The chemical problem at this site on ester cyclase is a mixed surface. A binder has to satisfy the backbone hydrogen-bonding groups of a strand, cover the nonpolar side chains where that strand meets a helix, and accommodate the arginines nearby.

Target sequence: MSTIQEANKARIREFVQVVQNQQDVEACDRFFSPDFVNPDIEKVLATGKGETESFKDHVDGDKVLHRMLFRAFPDIRVSILDMAADGDKVWTMKRFQGTHLGPWMDVQPTGRSMCFEVVDIMRLQDGMIMDHQMVSTFERMVEHLRA

Starting nanobody (VHH): DVQLVESGGGLVQAGGSLRVSCAASGRTSSVFLYGWFRQAPGKEREFVAAIDTDDGSTYYADSVKGRFTISRDSAKNTVYLQMNSLKPEDTAVYYCAALSPGGVVFLDDPDDYNYWGQGTQVTVSS

Predicted complex (target, then binder):
């Protein structure tokens, strides 16, 4: 594994600790390229309460998503379960765990403790995240909260 | 596989204390959560408490919060439930449960736990 691949993995570990575990949303600017693309942002932020959350670019959209997540699950913790680097991509398997203490779009707080899993695929260039794809069980978790 | 063996149940007077134990063996390194559930006759199995094996975070049902304490001795692979200020409504079979990671998990849902002990009877007399 190359020195760049080790640096990329370390960069993602730092992002998880600073932005996700310490909830420093403004620090996204230190990790994401201004040209960052995440196609899932528009799908997730498409309307719930009669209006779409506005964002000016995908970095700002990622900040909006994190703020929404932290409002709904203020005690959320992210654990890295596994990581792999292949070329300029880092694959990270994560567990998110928390308690549903605030609203998520139209879903009112249930008080239930839960976890869900995410596999993130992030491509890096010069230590900056250029794009992001993911597979997650988050939507299934939200459906169980509605039940 | 993970095997769970409860012990320490018995008869205790209301207001008293009791500690139940759960010895875990087998592939315990895969366990994310240990939980205690209880089942009174004619009732569904209900969540009591859980402990995270990574950071030690604890979770409690509202009915036991402040009276019960879950803890874990990782060296012995043993999970404890200290039950104080016991009430007759705490009478139940107490089950130890273990959960390995996978998908969506709600800590209070017995269907999400993979492994179960045989249970230990706790009876609280008035």
């Amino acid at each position: 594994m190359s020195t760049i691949q080790e640096a990329n993995k370390a960069r993602i570990r730092e992002f998880v600790q600073v932005v996700q575990n310490q909830q420093d949303v403004e620090a996204c600017d230190r990790f994401f390229s201004p040209d960052f693309v995440n196609p899932d942002i528009e799908k997730v932020l498409a309307t719930g309460k009669g209006e779409t959350e506005s964002f000016k670019d995908h970095v700002d959209g990622d900040k909006v998503l994190h703020r929404m997540l932290f409002r709904a699950f203020p005690d959320i913790r992210v654990s890295i379960l596994d990581m792999a680097a292949d070329g300029d991509k880092v694959w990270t398997m994560k567990r998110f765990q928390g308690t549903h203490l605030g609203p998520w779009m139209d879903v009112q707080p249930t008080g239930r403790s839960m976890c869900f899993e995410v596999v993130d695929i992030m491509r890096l260039q010069d230590g900056m995240i250029m794009d992001h794809q993911m597979v997650s069980t988050f939507e299934r978790m939200v459906e169980h909260l509605r039940a | 596989d993970v095997q769970l063996v409860e012990s320490g149940g018995g008869l205790v007077q209301a207001g008293g204390s009791l500690r139940v134990s759960c010895a875990a063996s087998g592939r315990t390194s895969s366990v994310f959560l240990y939980g205690w559930f209880r089942q009174a006759p004619g009732k569904e199995r209900e969540f009591v408490a859980a402990i995270d094996t990574d950071d030690g975070s604890t979770y409690y049902a509202d009915s036991v919060k402040g009276r019960f304490t879950i803890s874990r001795d990782s060296a012995k692979n043993t999970v404890y439930l200290q039950m104080n200020s016991l009430k007759p409504e705490d009478t139940a079979v107490y089950y130890c449960a273990a959960l390995s990671p996978g998908g969506v998990v709600f800590l209070d849902d017995p269907d999400d736990y993979n492994y179960w002990g045989q249970g230990t009877q706790v009876t609280v007399s008035s």

All structures and binding outcomes here are computational predictions, and none has been measured. Residues are numbered sequentially along each chain, not by an antibody scheme, and edits are always to the binder.

In the starting model, which is the initial running best, CDR3 lies along the strand, with binder Val105 and Leu107 pairing backbones with target Cys115 and Ser113. Binder Val104 and Phe106 reach the helix, while binder Asp55 and Asp108 form salt bridges with target Arg77 and Arg112.

Asp54Tyr/Asp109Pro is predicted to make the binder far inferior to the running best. Asp54 in CDR2 has no steady contact and Asp109 in CDR3 only grazes target Arg112, yet the variant cannot be placed reliably. The contacts don't explain this, though proline may distort the loop.

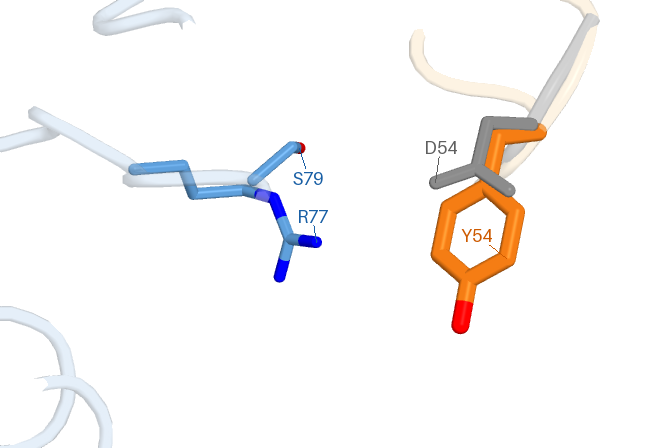
Asp54Tyr overlaid on the earlier pose near target Arg77 and Ser79, with the old side chain gray, the new one orange and target residues blue. The close-ups each come from a single predicted structure, whose polar contacts are dashed; some don't hold up in repeat predictions, and the text doesn't count them.

For Phe106Trp/Leu107Asn, computed binding deteriorates sharply. Phe106 normally rests against target Arg112, Met114, His144 and Leu145, and Leu107 against target Ser113 and Met114. No convincing complex emerges after the edits. The larger ring may crowd its site, or asparagine may be too polar to replace leucine.

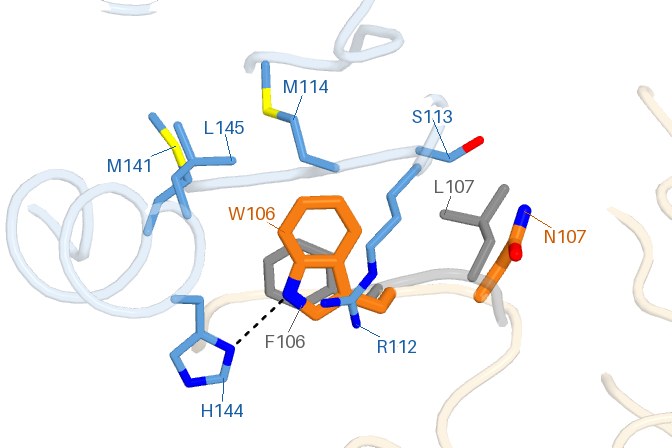
Phe106Trp/Leu107Asn beside target Arg112, Ser113, Met114 and His144.

Phe32Ser/Leu107Val appears to impair modelled binding severely. Phe32 in CDR1 covers target Arg95, Gln97 and Cys115, near the stretch of strand under Leu107. Both edits shrink a side chain, so lost packing could be why the variant has no dependable pose.

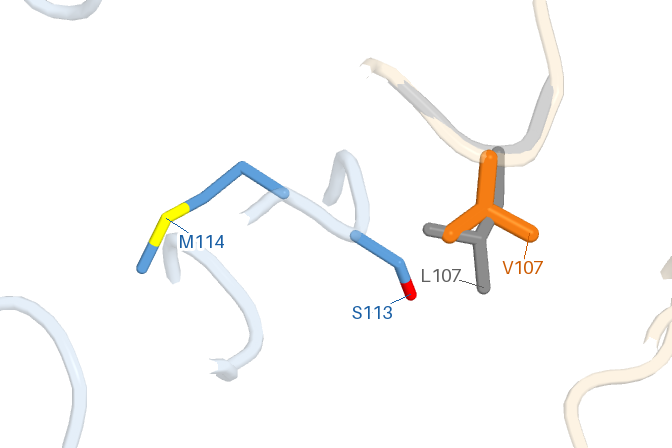
Leu107Val beside target Ser113 and Met114.

Val104Thr/Leu107Ala is expected to make a much weaker binder, and its placement is uncertain. Threonine puts a hydroxyl where valine meets target Thr137, Arg140 and Met141, while alanine removes most of the side chain covering the strand. Either could cost nonpolar contact.

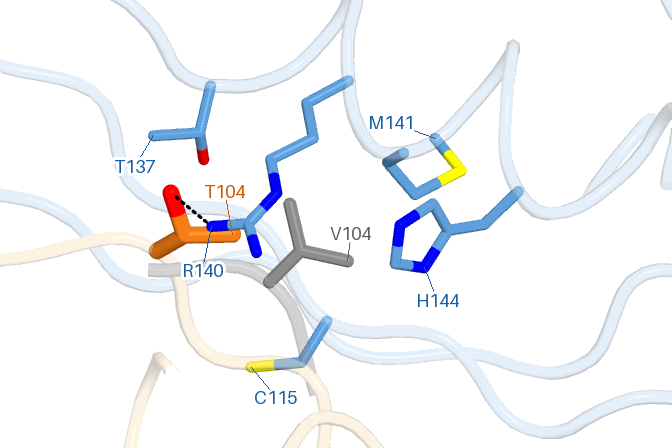
Val104Thr near target Thr137, Arg140 and Met141.

With Asp54Asn/Leu107Trp, predicted binding falls far below the running best. Asp54 has no regular contact to lose, which casts suspicion on fitting a bulky indole over target Ser113 and Met114. Without a trustworthy pose, that remains a guess.

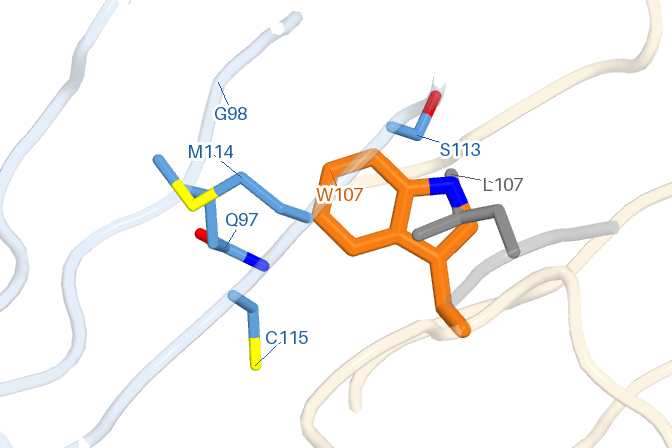
Leu107Trp near target Gln97, Ser113, Met114 and Cys115.

Phe32Asn/Asp55Ala appears to weaken computed binding. The edits remove the ring lying on target Arg95, Gln97 and Cys115 and the CDR2 carboxylate paired with target Arg77. The model settles on no clear pose, and either loss could be responsible.

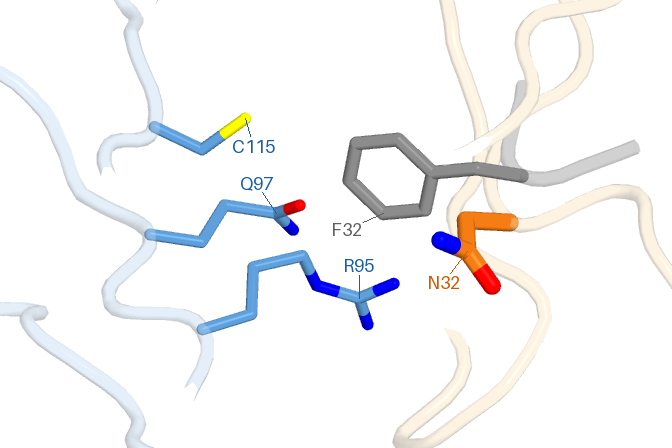
Phe32Asn near target Arg95, Gln97 and Cys115.

Asp54Glu/Leu107Tyr is predicted to make the binder far superior, and both edits carry forward. Tyr107 keeps leucine's backbone pairing and packing, extends onto target Cys115 and hydrogen-bonds to target Gln97. A flat ring with a polar tip seems well suited to covering the strand and reaching that amide. Glu54 only brushes target Arg95, so tyrosine is the likelier contributor, although this variant doesn't separate them.

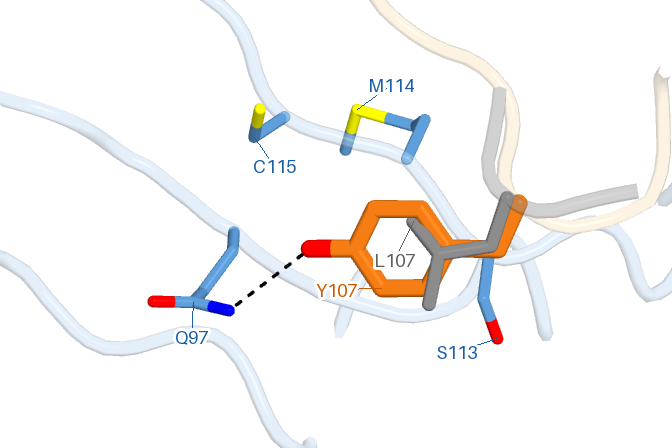
Leu107Tyr with target Gln97, Ser113, Met114 and Cys115.

For Phe32Ser/Phe106Trp, modelled binding deteriorates greatly against the new running best, leaving no reliable pose. Serine gives up the ring over target Gln97 and its neighbours, and tryptophan needs more room around target Met114 and His144. Both edits have appeared in poor variants before, but neither alone.

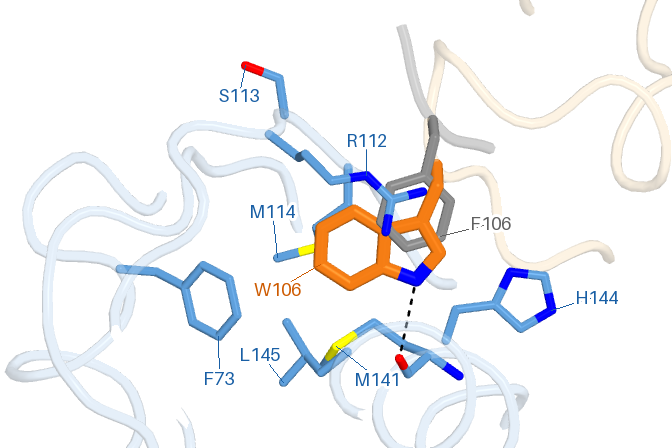
Phe106Trp among target Arg112, Met114, Met141, His144 and Leu145.

Glu54Asp/Phe106Tyr appears to impair predicted binding. Tyr106 still lies against target Arg112, Met114 and His144, but trades packing on target Leu145 for a hydrogen bond to its backbone. Position 54 loses its light touch on target Arg95, and binder Gly103 loses its backbone hydrogen bond to target Glu117. Accommodating the hydroxyl may shift the loop, so that a new bond costs an old one.

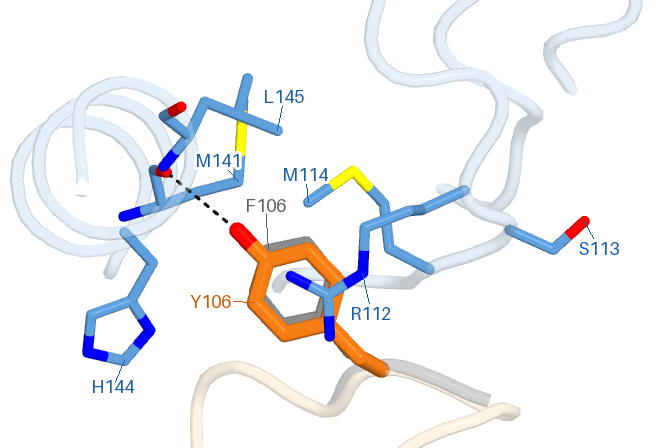
Phe106Tyr among target Arg112, Met114, His144 and Leu145.

Val104Ala/Phe106His is expected to leave the binder far behind the running best. Both positions face the target helix, at Met141 and Leu145 respectively. Alanine is shorter and histidine more polar than what they replace, which plausibly weakens this nonpolar patch, though the variant gives no firm pose to inspect.

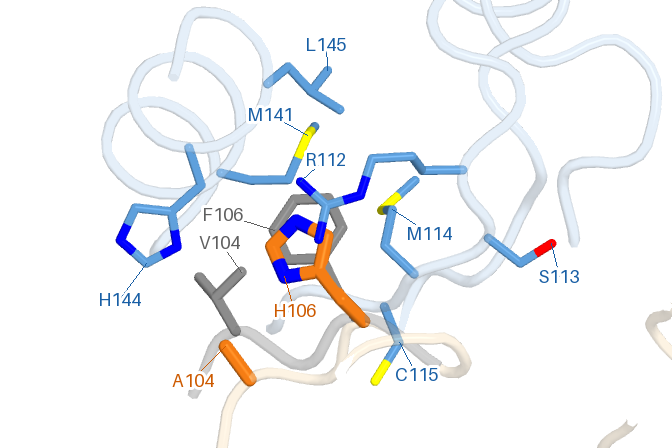
Val104Ala/Phe106His overlaid on the earlier pose near target Met114, Met141, His144 and Leu145.

With Gly56Ser/Tyr107Leu, computed binding drops steeply. Position 56 makes no steady contact either way. Leucine preserves the backbone pairing with target Ser113 but loses the bond to target Gln97 and the contact with target Cys115. Binder Val105 now touches that cysteine, apparently without making up for tyrosine.

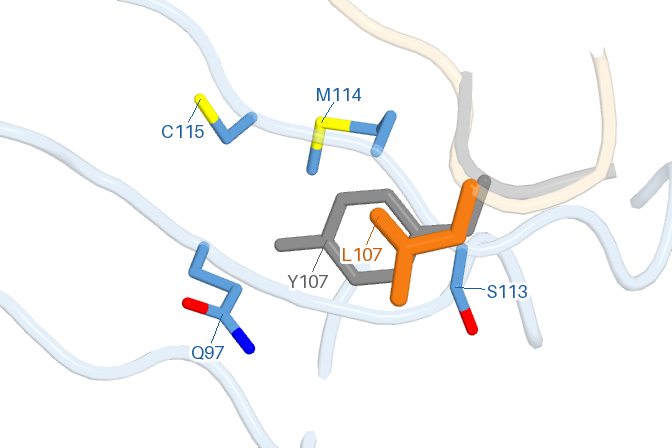
Tyr107Leu with target Gln97, Ser113, Met114 and Cys115.

Tyr59Trp/Tyr107Phe appears to reduce modelled binding. Phe107 retains the ring's packing but cannot hydrogen-bond to target Gln97. Meanwhile Trp59 stays against target Ser113 and adds a hydrogen bond to it, and binder Glu54 gains one to target Ser79. A decline despite these gains suggests that the Tyr107 hydroxyl matters, although tryptophan may have its own cost.

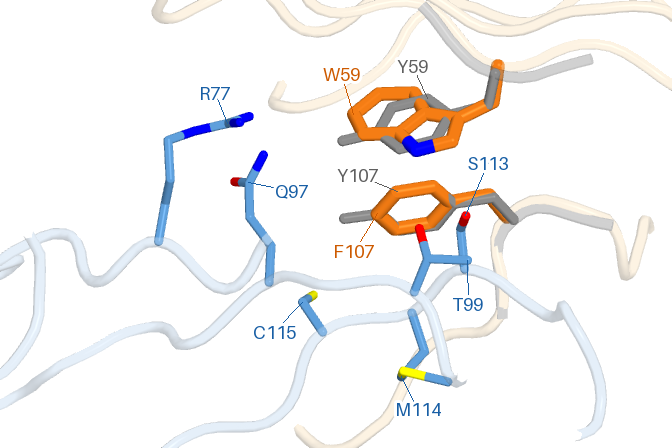
Tyr59Trp/Tyr107Phe near target Arg77, Gln97, Ser113 and Cys115.

Val104Phe/Val105Ala is predicted to make the binder superior, and this variant becomes the running best. Phe104 keeps valine's contacts and also reaches target Phe116 and His144, probably filling the space between strand and helix better. Ala105 still pairs with target Cys115, since a backbone bond needs no large side chain. Binder Gly103 gains backbone hydrogen bonds to target Thr137 and the main chain of target Glu117, and binder Phe106 now meets target Met141. Either edit could help the loop settle this way.

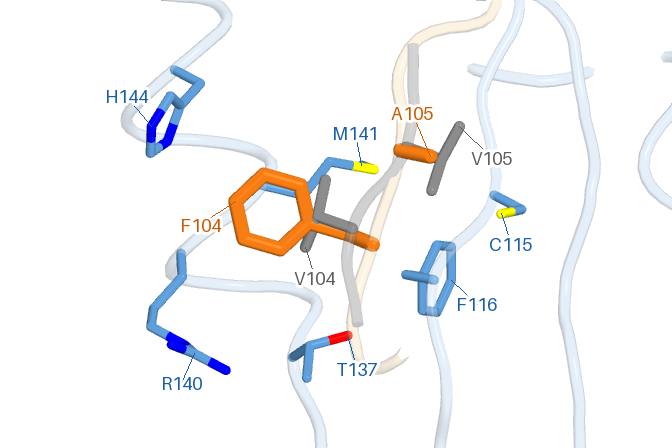
Val104Phe/Val105Ala with target Cys115, Phe116, Thr137, Arg140, Met141 and His144.

For Phe32Leu/Ser57Thr, computed binding improves, and both edits are kept. Leu32 stays on target Gln97 but gives up target Arg95 and Cys115, while Thr57 in CDR2 only skims target Arg77, as serine does. These contacts offer no clear reason for the gain.

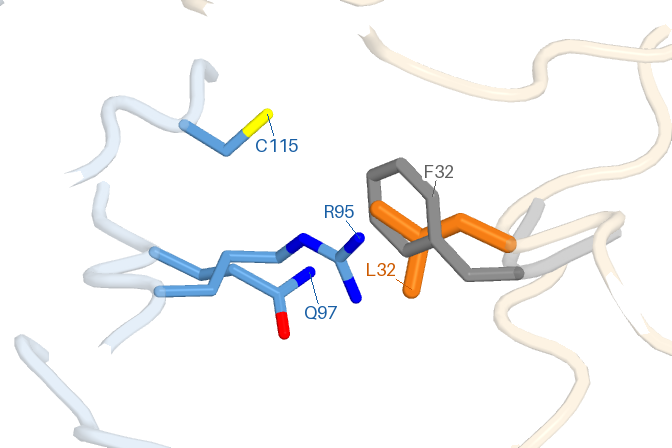
Phe32Leu near target Arg95, Gln97 and Cys115.

Gly103Tyr/Tyr107Met appears to damage predicted binding badly. Tyr103 gains packing on target Thr137 and Arg140 and a hydrogen bond to the latter, but loses glycine's backbone pairing with target Glu117. Met107 no longer engages target Gln97 or Cys115. The added helix contacts seemingly cannot repay the losses along the strands.

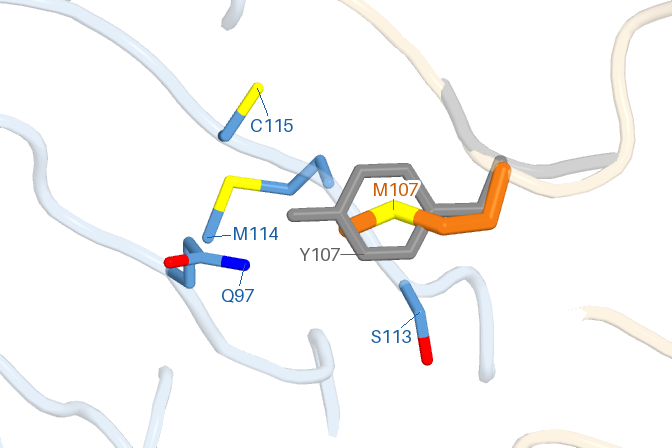
Tyr107Met with target Gln97, Ser113, Met114 and Cys115.

Phe104Gln/Tyr107His is expected to make a far poorer binder, with no well-defined pose. Glutamine puts a polar amide where the ring meets target Phe116 and Met141. Histidine is aromatic and can hydrogen-bond, but may be too short to reach target Gln97.

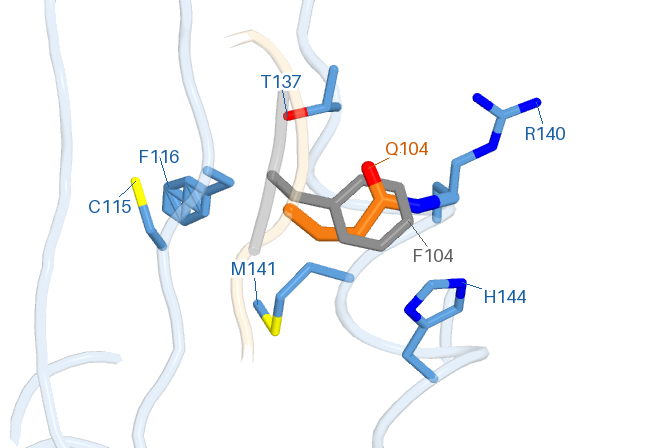
Phe104Gln among target Phe116, Thr137, Arg140, Met141 and His144.

With Phe106Asp/Tyr107Asn, modelled binding deteriorates heavily and the placement becomes unreliable. Small polar groups replace both rings flanking target Met114. Although target Arg112 is close, burying a carboxylate beside methionines and leucine probably costs more than a charge pair could return.

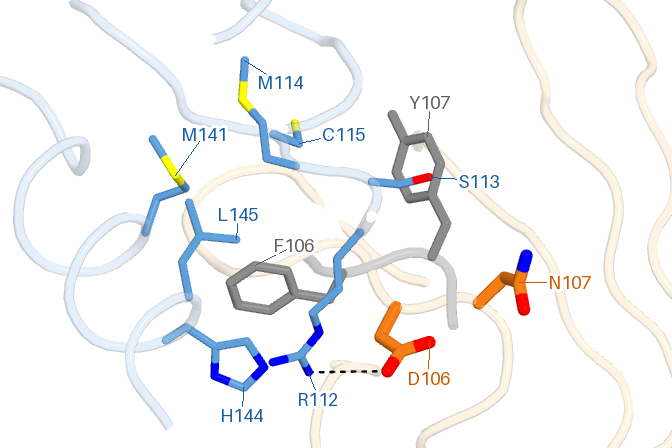
Phe106Asp/Tyr107Asn near target Arg112, Ser113, Met114, Met141 and Leu145.

Thr57Ser/Tyr107Leu appears to impair computed binding greatly. Ser57 gains a hydrogen bond to target Arg77, but binder Asp52 loses its salt bridge there. Leu107 again lacks the contacts with target Gln97 and Cys115, and binder Pro101 also leaves that cysteine. Restoring leucine has now accompanied a large drop with different partner edits, which supports a central role for tyrosine.

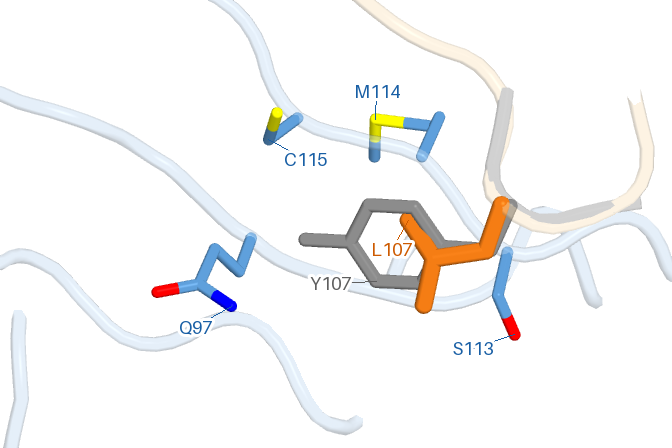
Tyr107Leu beside target Gln97, Ser113, Met114 and Cys115.

The best design overall carries Phe32Leu/Asp54Glu/Ser57Thr/Val104Phe/Val105Ala/Leu107Tyr. It has a confidently modelled interface and is predicted to bind far better than the start.

Final sequence: DVQLVESGGGLVQAGGSLRVSCAASGRTSSVLLYGWFRQAPGKEREFVAAIDTEDGTTYYADSVKGRFTISRDSAKNTVYLQMNSLKPEDTAVYYCAALSPGGFAFYDDPDDYNYWGQGTQVTVSS

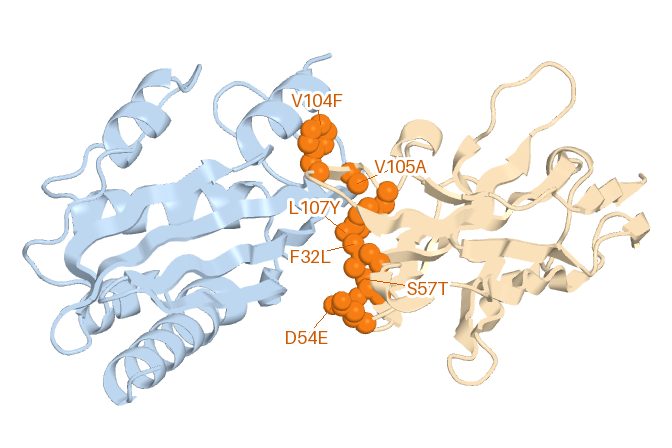
The whole final complex, with the target pale blue, the binder pale orange and side chains that differ from the start as orange spheres.

For this target, the predictions favor a CDR3 whose backbone at positions 103, 105 and 107 pairs with target Glu117, Cys115 and Ser113. Glycine suits 103, and alanine is enough at 105. They favor phenylalanines at binder 104 and 106 to cover the junction of strand and helix, and tyrosine at 107 to lie on the strand while hydrogen-bonding to target Gln97. Around this core, the best model keeps binder Leu32 against that glutamine, binder Asp52 and Asp55 paired with target Arg77, and binder Asp108 paired with target Arg112.

Because the edits come in pairs, what to avoid at each binder position is an inference. The predictions disfavor small polar residues at 32, alanine or polar residues at 104, larger or more polar replacements for Phe106, and every alternative to tyrosine tried at 107. They also argue against adding a side-chain contact at the expense of the loop's backbone hydrogen bonds.